# Walking a Nanobody Across the Surface of a DUF1795 Domain-Containing Protein

The target is a DUF1795 domain-containing protein from the bacterium Haloferula. The binder is a nanobody, a single antibody domain of 116 residues that reaches its target mainly through three loops, CDR1, CDR2 and CDR3. Every structure and every binding outcome described here comes from a structure prediction model, not from a laboratory measurement.

Target sequence: MKALFISLALIMSCHADERVKCADGRYSFEFPAKWVKAKSPTPKADFARESPDKGTIISINTDAIPEGRSPDLDAIAKSSAQAMAKAIGFKGEGTASPGKLDGCDARFVTLIPEEGQLGIVAVFIDGRKDLVRFQATIALPLDEKTKDACLAIVQSFRREDAKKEE

Starting nanobody: QVQLQESGGGLVQPGGSLRLSCAASGDISDFMAAGWYRQSPGKQRELVATITSAGRTHHVYSVKGRFTISRENAKNAWYLQMNSLKPEDTGVYYCHAARDPLSSSWGQGTQVTVSS

Here is the predicted structure of the unmutated complex.
């Protein structure tokens, strides 16, 4: 048993999931138990986690938004969808759907080819100080367990207290 | 860089069987997916079957029930068992492995011909 576990066994039994922070604590996502650190398919990711079956890697990237600017999420999502579609051989443009996560505007891109080896689900979030990019890279076929986990993780997005920005 | 080599192609009569093998020249334990594609005469290369590192498989409709993909991690290899072969299965079969969208490898291809 790992050295943490005599005192921390109660903590482990109360906490199946881990909340992972990025960008100096400004944002966080909650990952299910047994997801582990992974090499990111995206360059310069803040972090990446891999599912226990090694079929999914979720990577998070943050890029600062210049003060006084608002990101054009539609343009960002469209250009990113085109690049991702090319990378996985997706036939079509990919489309972005609007949404909100923790009160932040977001765009959801789903590139799951009917036939292929990899799919991508990406979400672009206006976190106010940073553009936050969530990307799930998924070994196909997509199953319900993987879909539910990706959805739960992306919906766990939290923009931490704005007063902590400095 | 990982290199992939197919083997097991050849000429077979309709209804016959072949087993294709793909051997990798390096560790592919961290690749997310491995698979087989084929290119029939006059057509584009198309997916045939894929298998994840965890062993989940997918077969396209035209081969489902006749072809079976499998993986042998200890040998850095995966296979395509092809049963009940039809003339329309004729083509060049390529193995393919993907670590991620930007990092993948193709084999050189092996000819499968189904003819009387």
């Amino acid at each position: 048993m790992k050295a943490l576990f005599i005192s921390l066994a109660l903590i482990m039994s109360c906490h199946a999931d881990e909340r992972v922070k990025c960008a100096d604590g400004r944002y966080s996502f909650e990952f299910p138990a047994k997801w582990v650190k992974a090499k990111s398919p995206t360059p310069k990711a803040d972090f990446a986690r891999e599912s226990p079956d090694k079929g999914t890697i979720i990577s998070i990237n943050t890029d600062a938004i210049p003060e006084g600017r608002s990101p054009d999420l539609d343009a960002i999502a469209k250009s990113s969808a085109q690049a991702m579609a090319k990378a996985i051989g997706f036939k079509g443009e990919g489309t972005a759907s609007p949404g909100k996560l923790d009160g932040c505007d977001a765009r959801f891109v789903t590139l799951i080819p009917e036939e292929g080896q990899l799919g991508i689900v990406a979400v672009f979030i206006d976190g106010r100080k940073d553009l936050v990019r969530f990307q799930a890279t998924i070994a196909l076929p997509l199953d319900e367990k993987t879909k539910d986990a990706c959805l739960a993780i992306v919906q766990s997005f939290r923009r931490e207290d704005a007063k902590k920005e400095e | 860089q990982v290199q992939l080599q197919e083997s097991g192609g050849g000429l077979v009569q309709p209804g016959g069987s072949l087993r294709l093998s793909c051997a990798a020249s390096g560790d592919i334990s961290d690749f997310m997916a491995a698979g087989w594609y084929r290119q029939s005469p006059g057509k584009q290369r198309e997916l045939v079957a894929t298998i994840t590192s965890a062993g989940r498989t997918h077969h396209v409709y035209s081969v489902k029930g006749r072809f079976t993909i499998s993986r042998e991690n200890a040998k850095n290899a995966w296979y395509l068992q092809m049963n009940s072969l039809k003339p329309e299965d004729t083509g060049v079969y390529y193995c393919h492995a993907a670590r991620d969208p930007l990092s993948s490898s193709w084999g050189q291809g092996t000819q499968v011909t189904v003819s009387s």

Residues are numbered sequentially along each chain, so the nanobody numbers do not follow an antibody numbering scheme.

In its modelled pose, the starting design lays all three loops, plus part of its framework, across a mixed surface. From CDR1, the binder's Met32 rests on a largely hydrophobic strand patch of the target: Thr56, Ile57, Leu118, Thr137, Ile138 and Ala139. From CDR3, Pro101 sits against the target's Leu118, Ile120 and Thr137 and reaches the helix residues Ala87 and Ile88, while the neighbouring Asp100 lies on Pro41. His96, also in CDR3, hydrogen-bonds to the target's Gln117, which the binder's Ala33 and Tyr37 also contact. On the CDR2 side, Arg56 forms a salt bridge with the target's Asp143 and a hydrogen bond to the backbone of Pro141. The framework residues Leu47 and Val60 touch the loop around Glu115. One feature looks unfavorable: the binder's Arg99 lies near Lys39 of the target, and both are positively charged.

This design is the first template. Each mutation below is made on the template of the moment, which changes only when a design is predicted to do better.

1. The first design carries His96 to Phe, in CDR3. The interface with the target after His96 to Phe is plausibly far less stable, according to the prediction, so the template stays as it is. In the template, His96 both hydrogen-bonds to and packs against the target's Gln117. The model does not settle on a reliable position for the variant, so its new contacts cannot be read. A likely reason for the drop is polarity: Phe keeps an aromatic ring but cannot offer Gln117 a side-chain hydrogen bond.

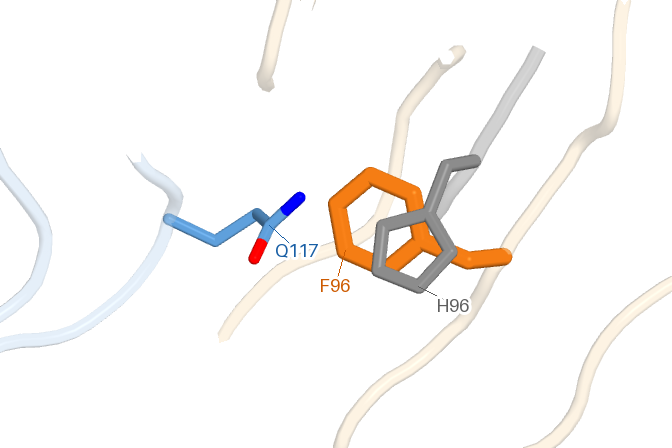
Close-up of His96 to Phe, with the old side chain in gray, the new one in orange and the target's Gln117 in blue. Here and below, any dashes link polar atoms that lie close in one sampled model; only those that persist from model to model count as bonds in the text.

2. The second design combines Arg56 to Ser in CDR2 with Pro101 to Ile in CDR3. With Arg56 to Ser and Pro101 to Ile, the binder is predicted to hold the target much less firmly, and neither mutation is kept. Arg56 starts with its salt bridge to the target's Asp143 and its hydrogen bond to the backbone of Pro141; Pro101 starts against Ala87, Ile88, Leu118, Ile120 and Thr137. No trustworthy placement emerges for the pair. Ser is short and uncharged, so loss of the charge pairing may contribute, but the two mutations arrive together and their shares cannot be separated.

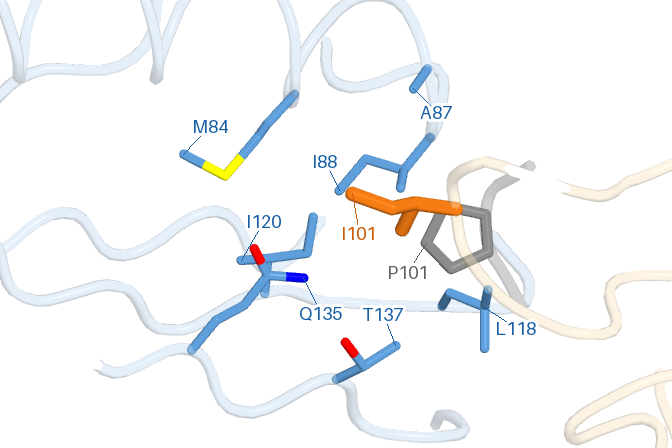
Close-up of Pro101 to Ile beside target residues including Ala87, Ile88, Leu118, Ile120 and Thr137.

3. The third design carries Met32 to Ser in CDR1 and Thr50 to Tyr in CDR2. The predicted grip of the Met32 to Ser, Thr50 to Tyr variant on the target is far looser than before, and the template is unchanged. Met32 covers the target's strand patch, from Thr56 and Ile57 across to Ala139. Thr50 has only slight contact with Gly116, Gln117 and Leu140. The modelled pose of the variant is too uncertain to interpret. Small, polar Ser is probably a poor replacement for Met on a hydrophobic patch, although the much bulkier Tyr50 could be just as much to blame.

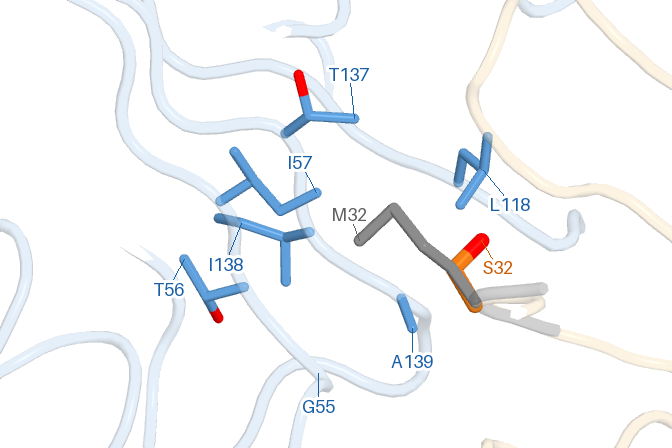
Close-up of Met32 to Ser, laid onto the earlier design's pose, beside target residues including Thr56, Ile57, Leu118, Thr137 and Ile138.

4. The fourth design places two mutations in CDR2, Thr50 to Glu and Arg56 to Leu. After Thr50 to Glu and Arg56 to Leu, the predicted affinity for the target is much lower, and the template carries on without them. Thr50 again starts from slight contact near the target's Gln117, and Arg56 from its contacts with Pro141 and Asp143. The variant's own contacts remain unknown, since the model is unsure where it sits. Together the mutations remove a positive charge and add a negative one next to a target surface that already carries Asp53, Glu115 and Asp143, which plausibly works against binding. Which mutation matters more is not resolved.

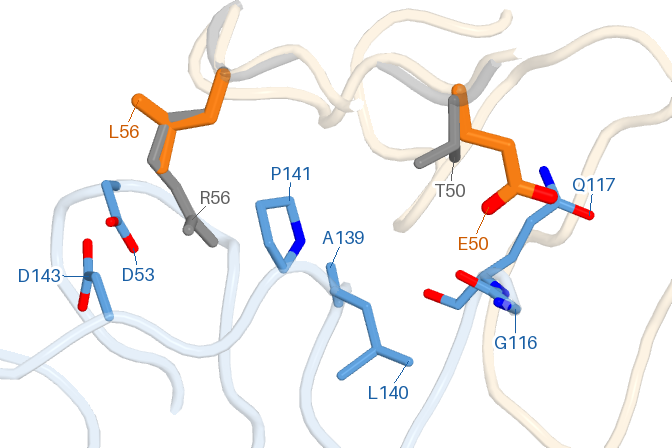
Close-up of Thr50 to Glu and Arg56 to Leu, laid onto the earlier design's pose, beside target residues including Asp53, Gln117, Pro141 and Asp143.

5. The fifth design pairs Gly35 to Glu in CDR1 with Ser53 to Gly in CDR2. Gly35 to Glu and Ser53 to Gly, applied to this binder, are predicted to yield a much looser binder of the target, so both are dropped. In the template, Gly35 only grazes the target's Gln117, and Ser53 only grazes Asp53 and Lys54. The prediction gives no dependable pose to compare. Replacing Gly, which has no side chain to speak of, with large, charged Glu is the more drastic change and may dominate, but this pair alone does not show that.

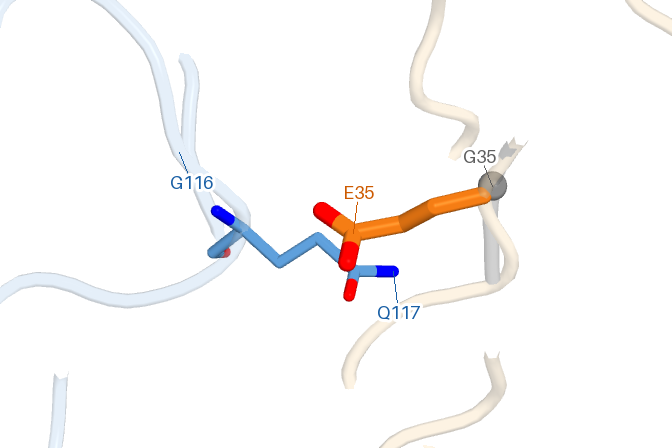
Close-up of Gly35 to Glu, laid onto the earlier design's pose, with the target's Gly116 and Gln117.

6. The sixth design carries Leu102 to Tyr, near the end of CDR3. Grafting Leu102 to Tyr onto the template is predicted to improve its grip on the target greatly, so Tyr102 becomes part of the new template. Leu102 has only a slight brush with the target's Ala87, whereas Tyr102 packs against it. Other contacts fade: Met32 no longer reaches Ala139, Arg56 loses its salt bridge with Asp143, and His96 no longer packs on Gln117. One better contact with Ala87 seems a small return for those losses, so the contacts only partly explain the size of the gain. Tyr's combination of an aromatic ring and a polar hydroxyl may suit this spot better than Leu.

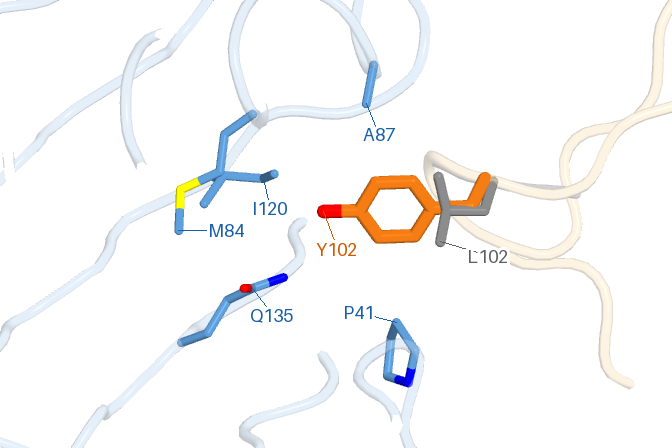
Close-up of Leu102 to Tyr beside target residues including Pro41, Met84, Ala87 and Ile120.

7. The seventh design carries Arg56 to Ala in CDR2, on its own. The interface with the target after Arg56 to Ala is plausibly less stable, by the model's estimate, and Arg56 stays. In the current template, the Arg56 side chain hydrogen-bonds to the backbone of the target's Ala139 and Pro141. Ala56 keeps no steady contact at all. The inference is simple: Ala is too small and nonpolar to replace what the long, charged Arg does here.

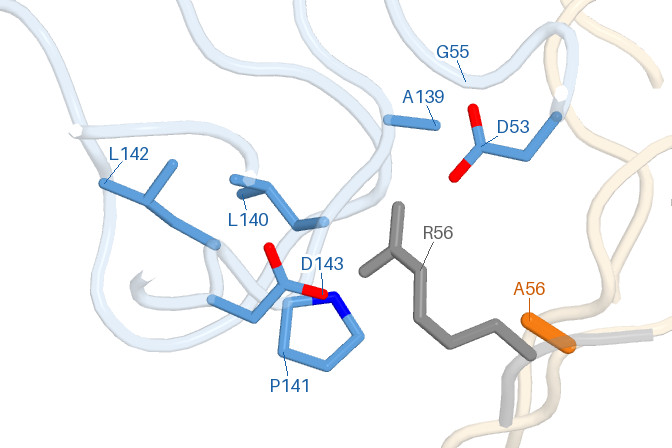
Close-up of Arg56 to Ala beside target residues including Asp53, Ala139, Pro141 and Asp143.

8. The eighth design carries Tyr102 to Phe, which differs from the template by a single hydroxyl group. With Tyr102 to Phe, the binder is predicted to hold the target much less firmly, and Tyr102 remains. The contacts point the other way. Phe102 packs on Ala83 and Met84 as well as Ala87, and three other binder residues gain contacts: Thr52 with Ala139, His96 with Gln117, and Ala98 with Leu118. The listed contacts therefore do not explain this result. Since only the hydroxyl is removed, its polarity presumably matters, though no hydrogen bond from it to the target is seen.

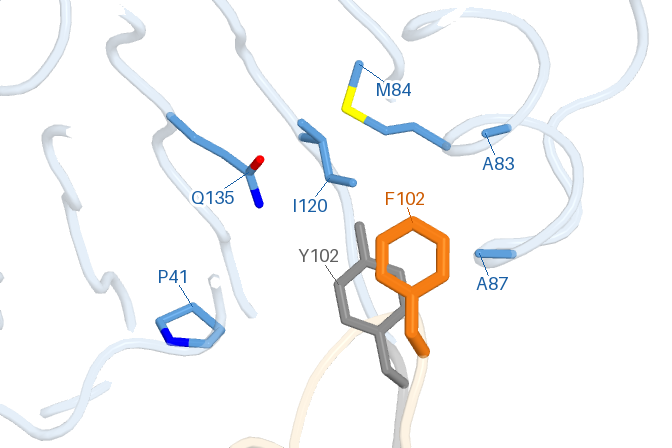
Close-up of Tyr102 to Phe beside target residues including Ala83, Met84 and Ala87.

9. The ninth design carries Pro101 to Tyr in CDR3, on its own. The predicted grip of the Pro101 to Tyr variant on the target is far looser than before, and the template keeps Pro101. Tyr101 still touches Ala87, Ile88 and Ile120, and it adds a hydrogen bond to the target's Gln135. Arg56 also gains salt bridges with Asp53 and Asp143. Against this, Tyr101 loses Leu118 and Thr137, the neighbouring Tyr102 comes off Ala87, and a backbone hydrogen bond from Ala34 to Gln117 disappears. A large side chain at 101 may disturb its neighbours more than its own new contacts repay.

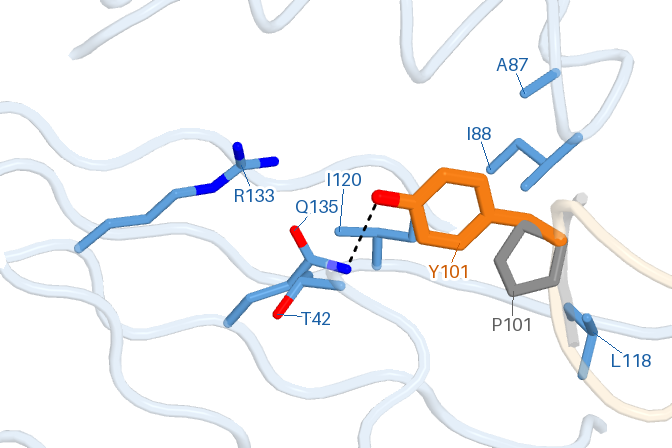
Close-up of Pro101 to Tyr beside target residues including Ala87, Ile88, Ile120 and Gln135.

10. The tenth design combines Gly35 to Asn in CDR1 with Thr50 to Ile in CDR2. After Gly35 to Asn and Thr50 to Ile, the predicted affinity for the target is much lower, and the template does not change. Thr50 now hydrogen-bonds to and packs on the target's Gln117, while Gly35 still only skims that residue. Where the variant would sit is left unclear. Ile cannot make Thr's side-chain hydrogen bond, and Asn adds bulk where Gly had none; either change could account for the loss.

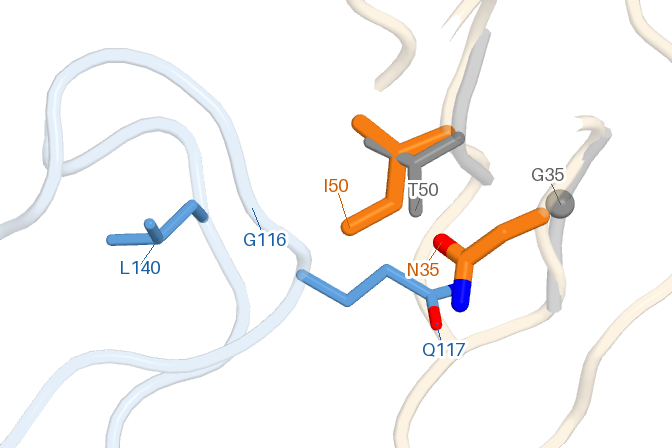
Close-up of Gly35 to Asn and Thr50 to Ile, laid onto the earlier design's pose, with the target's Gly116, Gln117 and Leu140.

11. The eleventh design carries Thr50 to Ile in CDR2 again, this time with Asp100 to Ser in CDR3. Thr50 to Ile and Asp100 to Ser, applied to this binder, are predicted to yield a much looser binder of the target, and neither is carried forward. Thr50 begins with its hydrogen bond to the target's Gln117, and Asp100 begins against Pro41. Once more the variant has no pose worth reading. The loss of Thr50's hydrogen bond is again a reasonable suspect, but Thr50 to Ile has not been seen alone, and the effect of Ser100 is unknown.

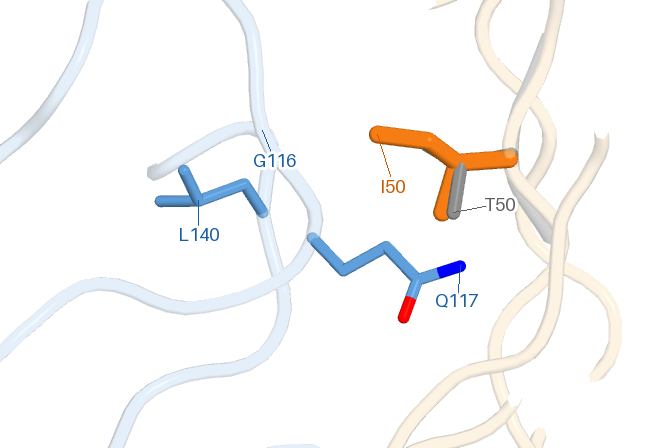
Close-up of Thr50 to Ile with the target's Gly116, Gln117 and Leu140.

12. The twelfth design changes two CDR3 residues, Ala98 to Pro and Asp100 to Gly. Grafting Ala98 to Pro and Asp100 to Gly onto the template is predicted to improve its grip on the target greatly, and both join Tyr102 in the new template. Ala98 has slight contact with the target's Gln117 and Leu118; Pro98 packs on both. Gly100 gives up most of Asp100's contact with Pro41. Elsewhere Thr52 gains Ala139, and Arg56 gains packing on Pro141 and Asp143, while Met32 loses Ile138, and Ala33 and Ala34 lose their contacts with Gln117. Pro's larger nonpolar surface may help beside Leu118, but the improvement belongs to the pair.

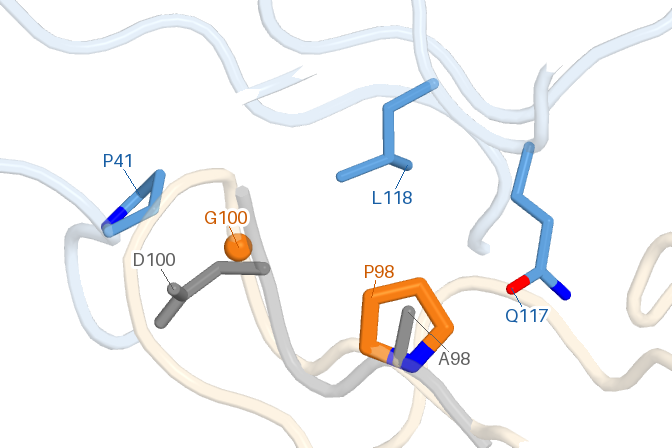
Close-up of Ala98 to Pro and Asp100 to Gly with the target's Pro41, Gln117 and Leu118.

13. The thirteenth design carries Ser53 to Pro in CDR2. The interface with the target after Ser53 to Pro is plausibly about as stable as before, in the model's view, and the template keeps Ser53. Ser53 makes slight contact with the target's Asp53 and Lys54, whereas Pro53 packs on Lys54 and Gly55. Meanwhile, His96 loses its backbone hydrogen bond to Gln117. The gain and the loss may roughly cancel.

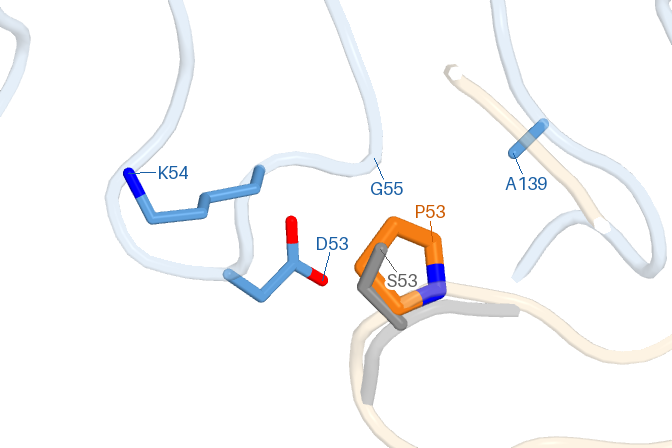
Close-up of Ser53 to Pro beside target residues including Asp53, Lys54 and Gly55.

14. The fourteenth design carries Gly35 to His in CDR1, on its own. With Gly35 to His, the binder is predicted to hold the target much less firmly, and Gly35 stays. The starting contact is just a light touch on the target's Gln117, and the variant's position is too doubtful to describe. Size is the likeliest problem: His, like Glu and Asn in earlier designs, puts a sizeable side chain where the template has none.

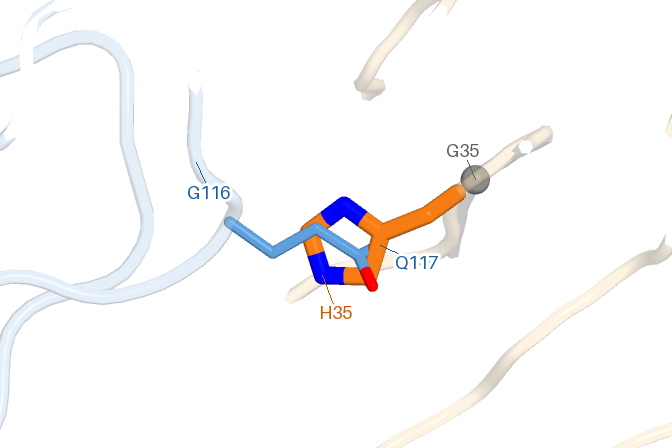
Close-up of Gly35 to His, laid onto the earlier design's pose, with the target's Gly116 and Gln117.

15. The fifteenth design carries Ser53 to Asn in CDR2. The predicted grip of the Ser53 to Asn variant on the target is about the same as before, so the template again keeps Ser53. Asn53 gains a side-chain hydrogen bond to the backbone of the target's Lys54, and Pro101 gains contact with Pro41. As with Pro53, His96 loses its backbone hydrogen bond to Gln117, which may offset the gains.

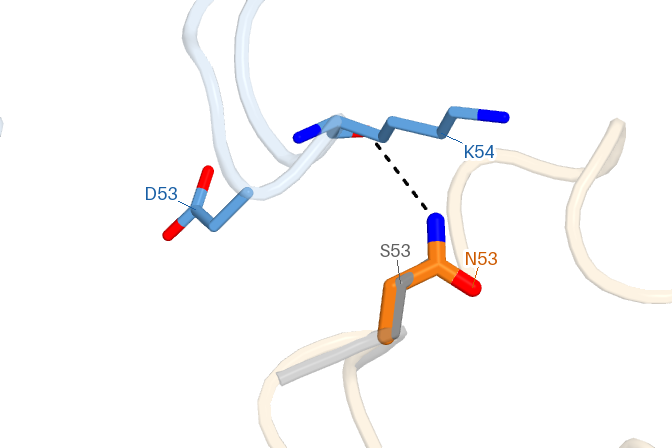
Close-up of Ser53 to Asn with the target's Asp53 and Lys54.

16. The sixteenth design combines Pro98 to Ala, a return to the original residue, with Pro101 to Leu. After Pro98 to Ala and Pro101 to Leu, the predicted affinity for the target is much lower, and the template keeps both prolines. Ala98 holds Leu118 but loses Gln117; Leu101 holds Ile120 but loses Thr137. Tyr102 also comes off Ala87, Arg56 no longer packs on Asp143, and His96 loses its backbone hydrogen bond to Gln117. Leu is nonpolar like Pro but bulkier and more flexible, which may fit position 101 less well. The two mutations cannot be told apart here.

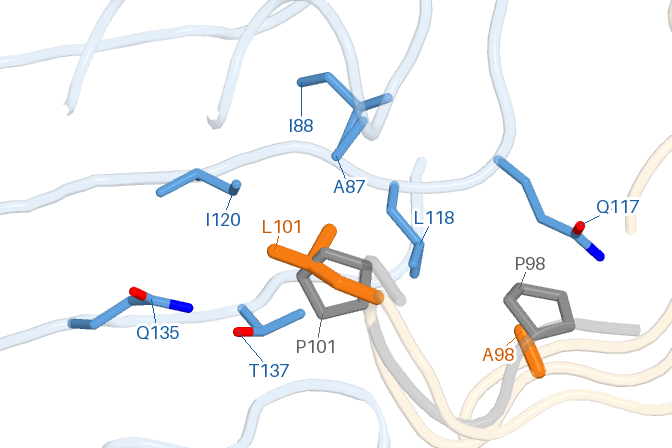
Close-up of Pro98 to Ala and Pro101 to Leu beside target residues including Gln117, Leu118, Ile120 and Thr137.

The best design overall is therefore the template with three mutations from the start: Ala98 to Pro, Asp100 to Gly and Leu102 to Tyr. It is predicted to bind far better than the starting nanobody, and its modelled interface is a confident one.

Final nanobody: QVQLQESGGGLVQPGGSLRLSCAASGDISDFMAAGWYRQSPGKQRELVATITSAGRTHHVYSVKGRFTISRENAKNAWYLQMNSLKPEDTGVYYCHAPRGPYSSSWGQGTQVTVSS

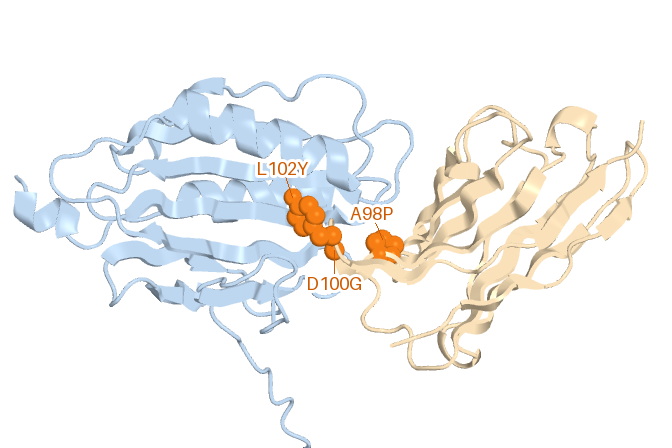
The whole final complex, with the target in pale blue, the binder in pale orange and the side chains that differ from the start as orange spheres.

What does this target want from a binder? The predictions favor a polar partner for the target's Gln117. His96 fills that role, and its replacement by Phe alone is costly. Thr50 also hydrogen-bonds to Gln117, and Tyr, Glu and Ile all accompany large losses there, though never as lone mutations. Near Asp53 and Asp143, a long, positively charged side chain is favored: Arg56 to Ala alone weakens the predicted binding, and Ser and Leu appear only in poor combinations.

On the hydrophobic strands, the predictions favor compact Pro101 over Tyr, and Ile and Leu fare badly in pairs. Met32 seems suited to its patch, but the evidence against Ser is shared with a second mutation. Beside Ala87, Tyr102 is favored over both Leu and Phe, for reasons the contacts do not fully show. Pro98 and Gly100 are favored together, with their separate contributions unknown.

Gly35 is best left without a side chain, since His alone is costly, and Glu and Asn also fail in combinations. Position 53 is more forgiving: Ser, Pro and Asn look about equal. What the predictions advise against, then, is bulk at 35 or 101, loss of polarity at 96 or 102, and loss of the positive charge at 56.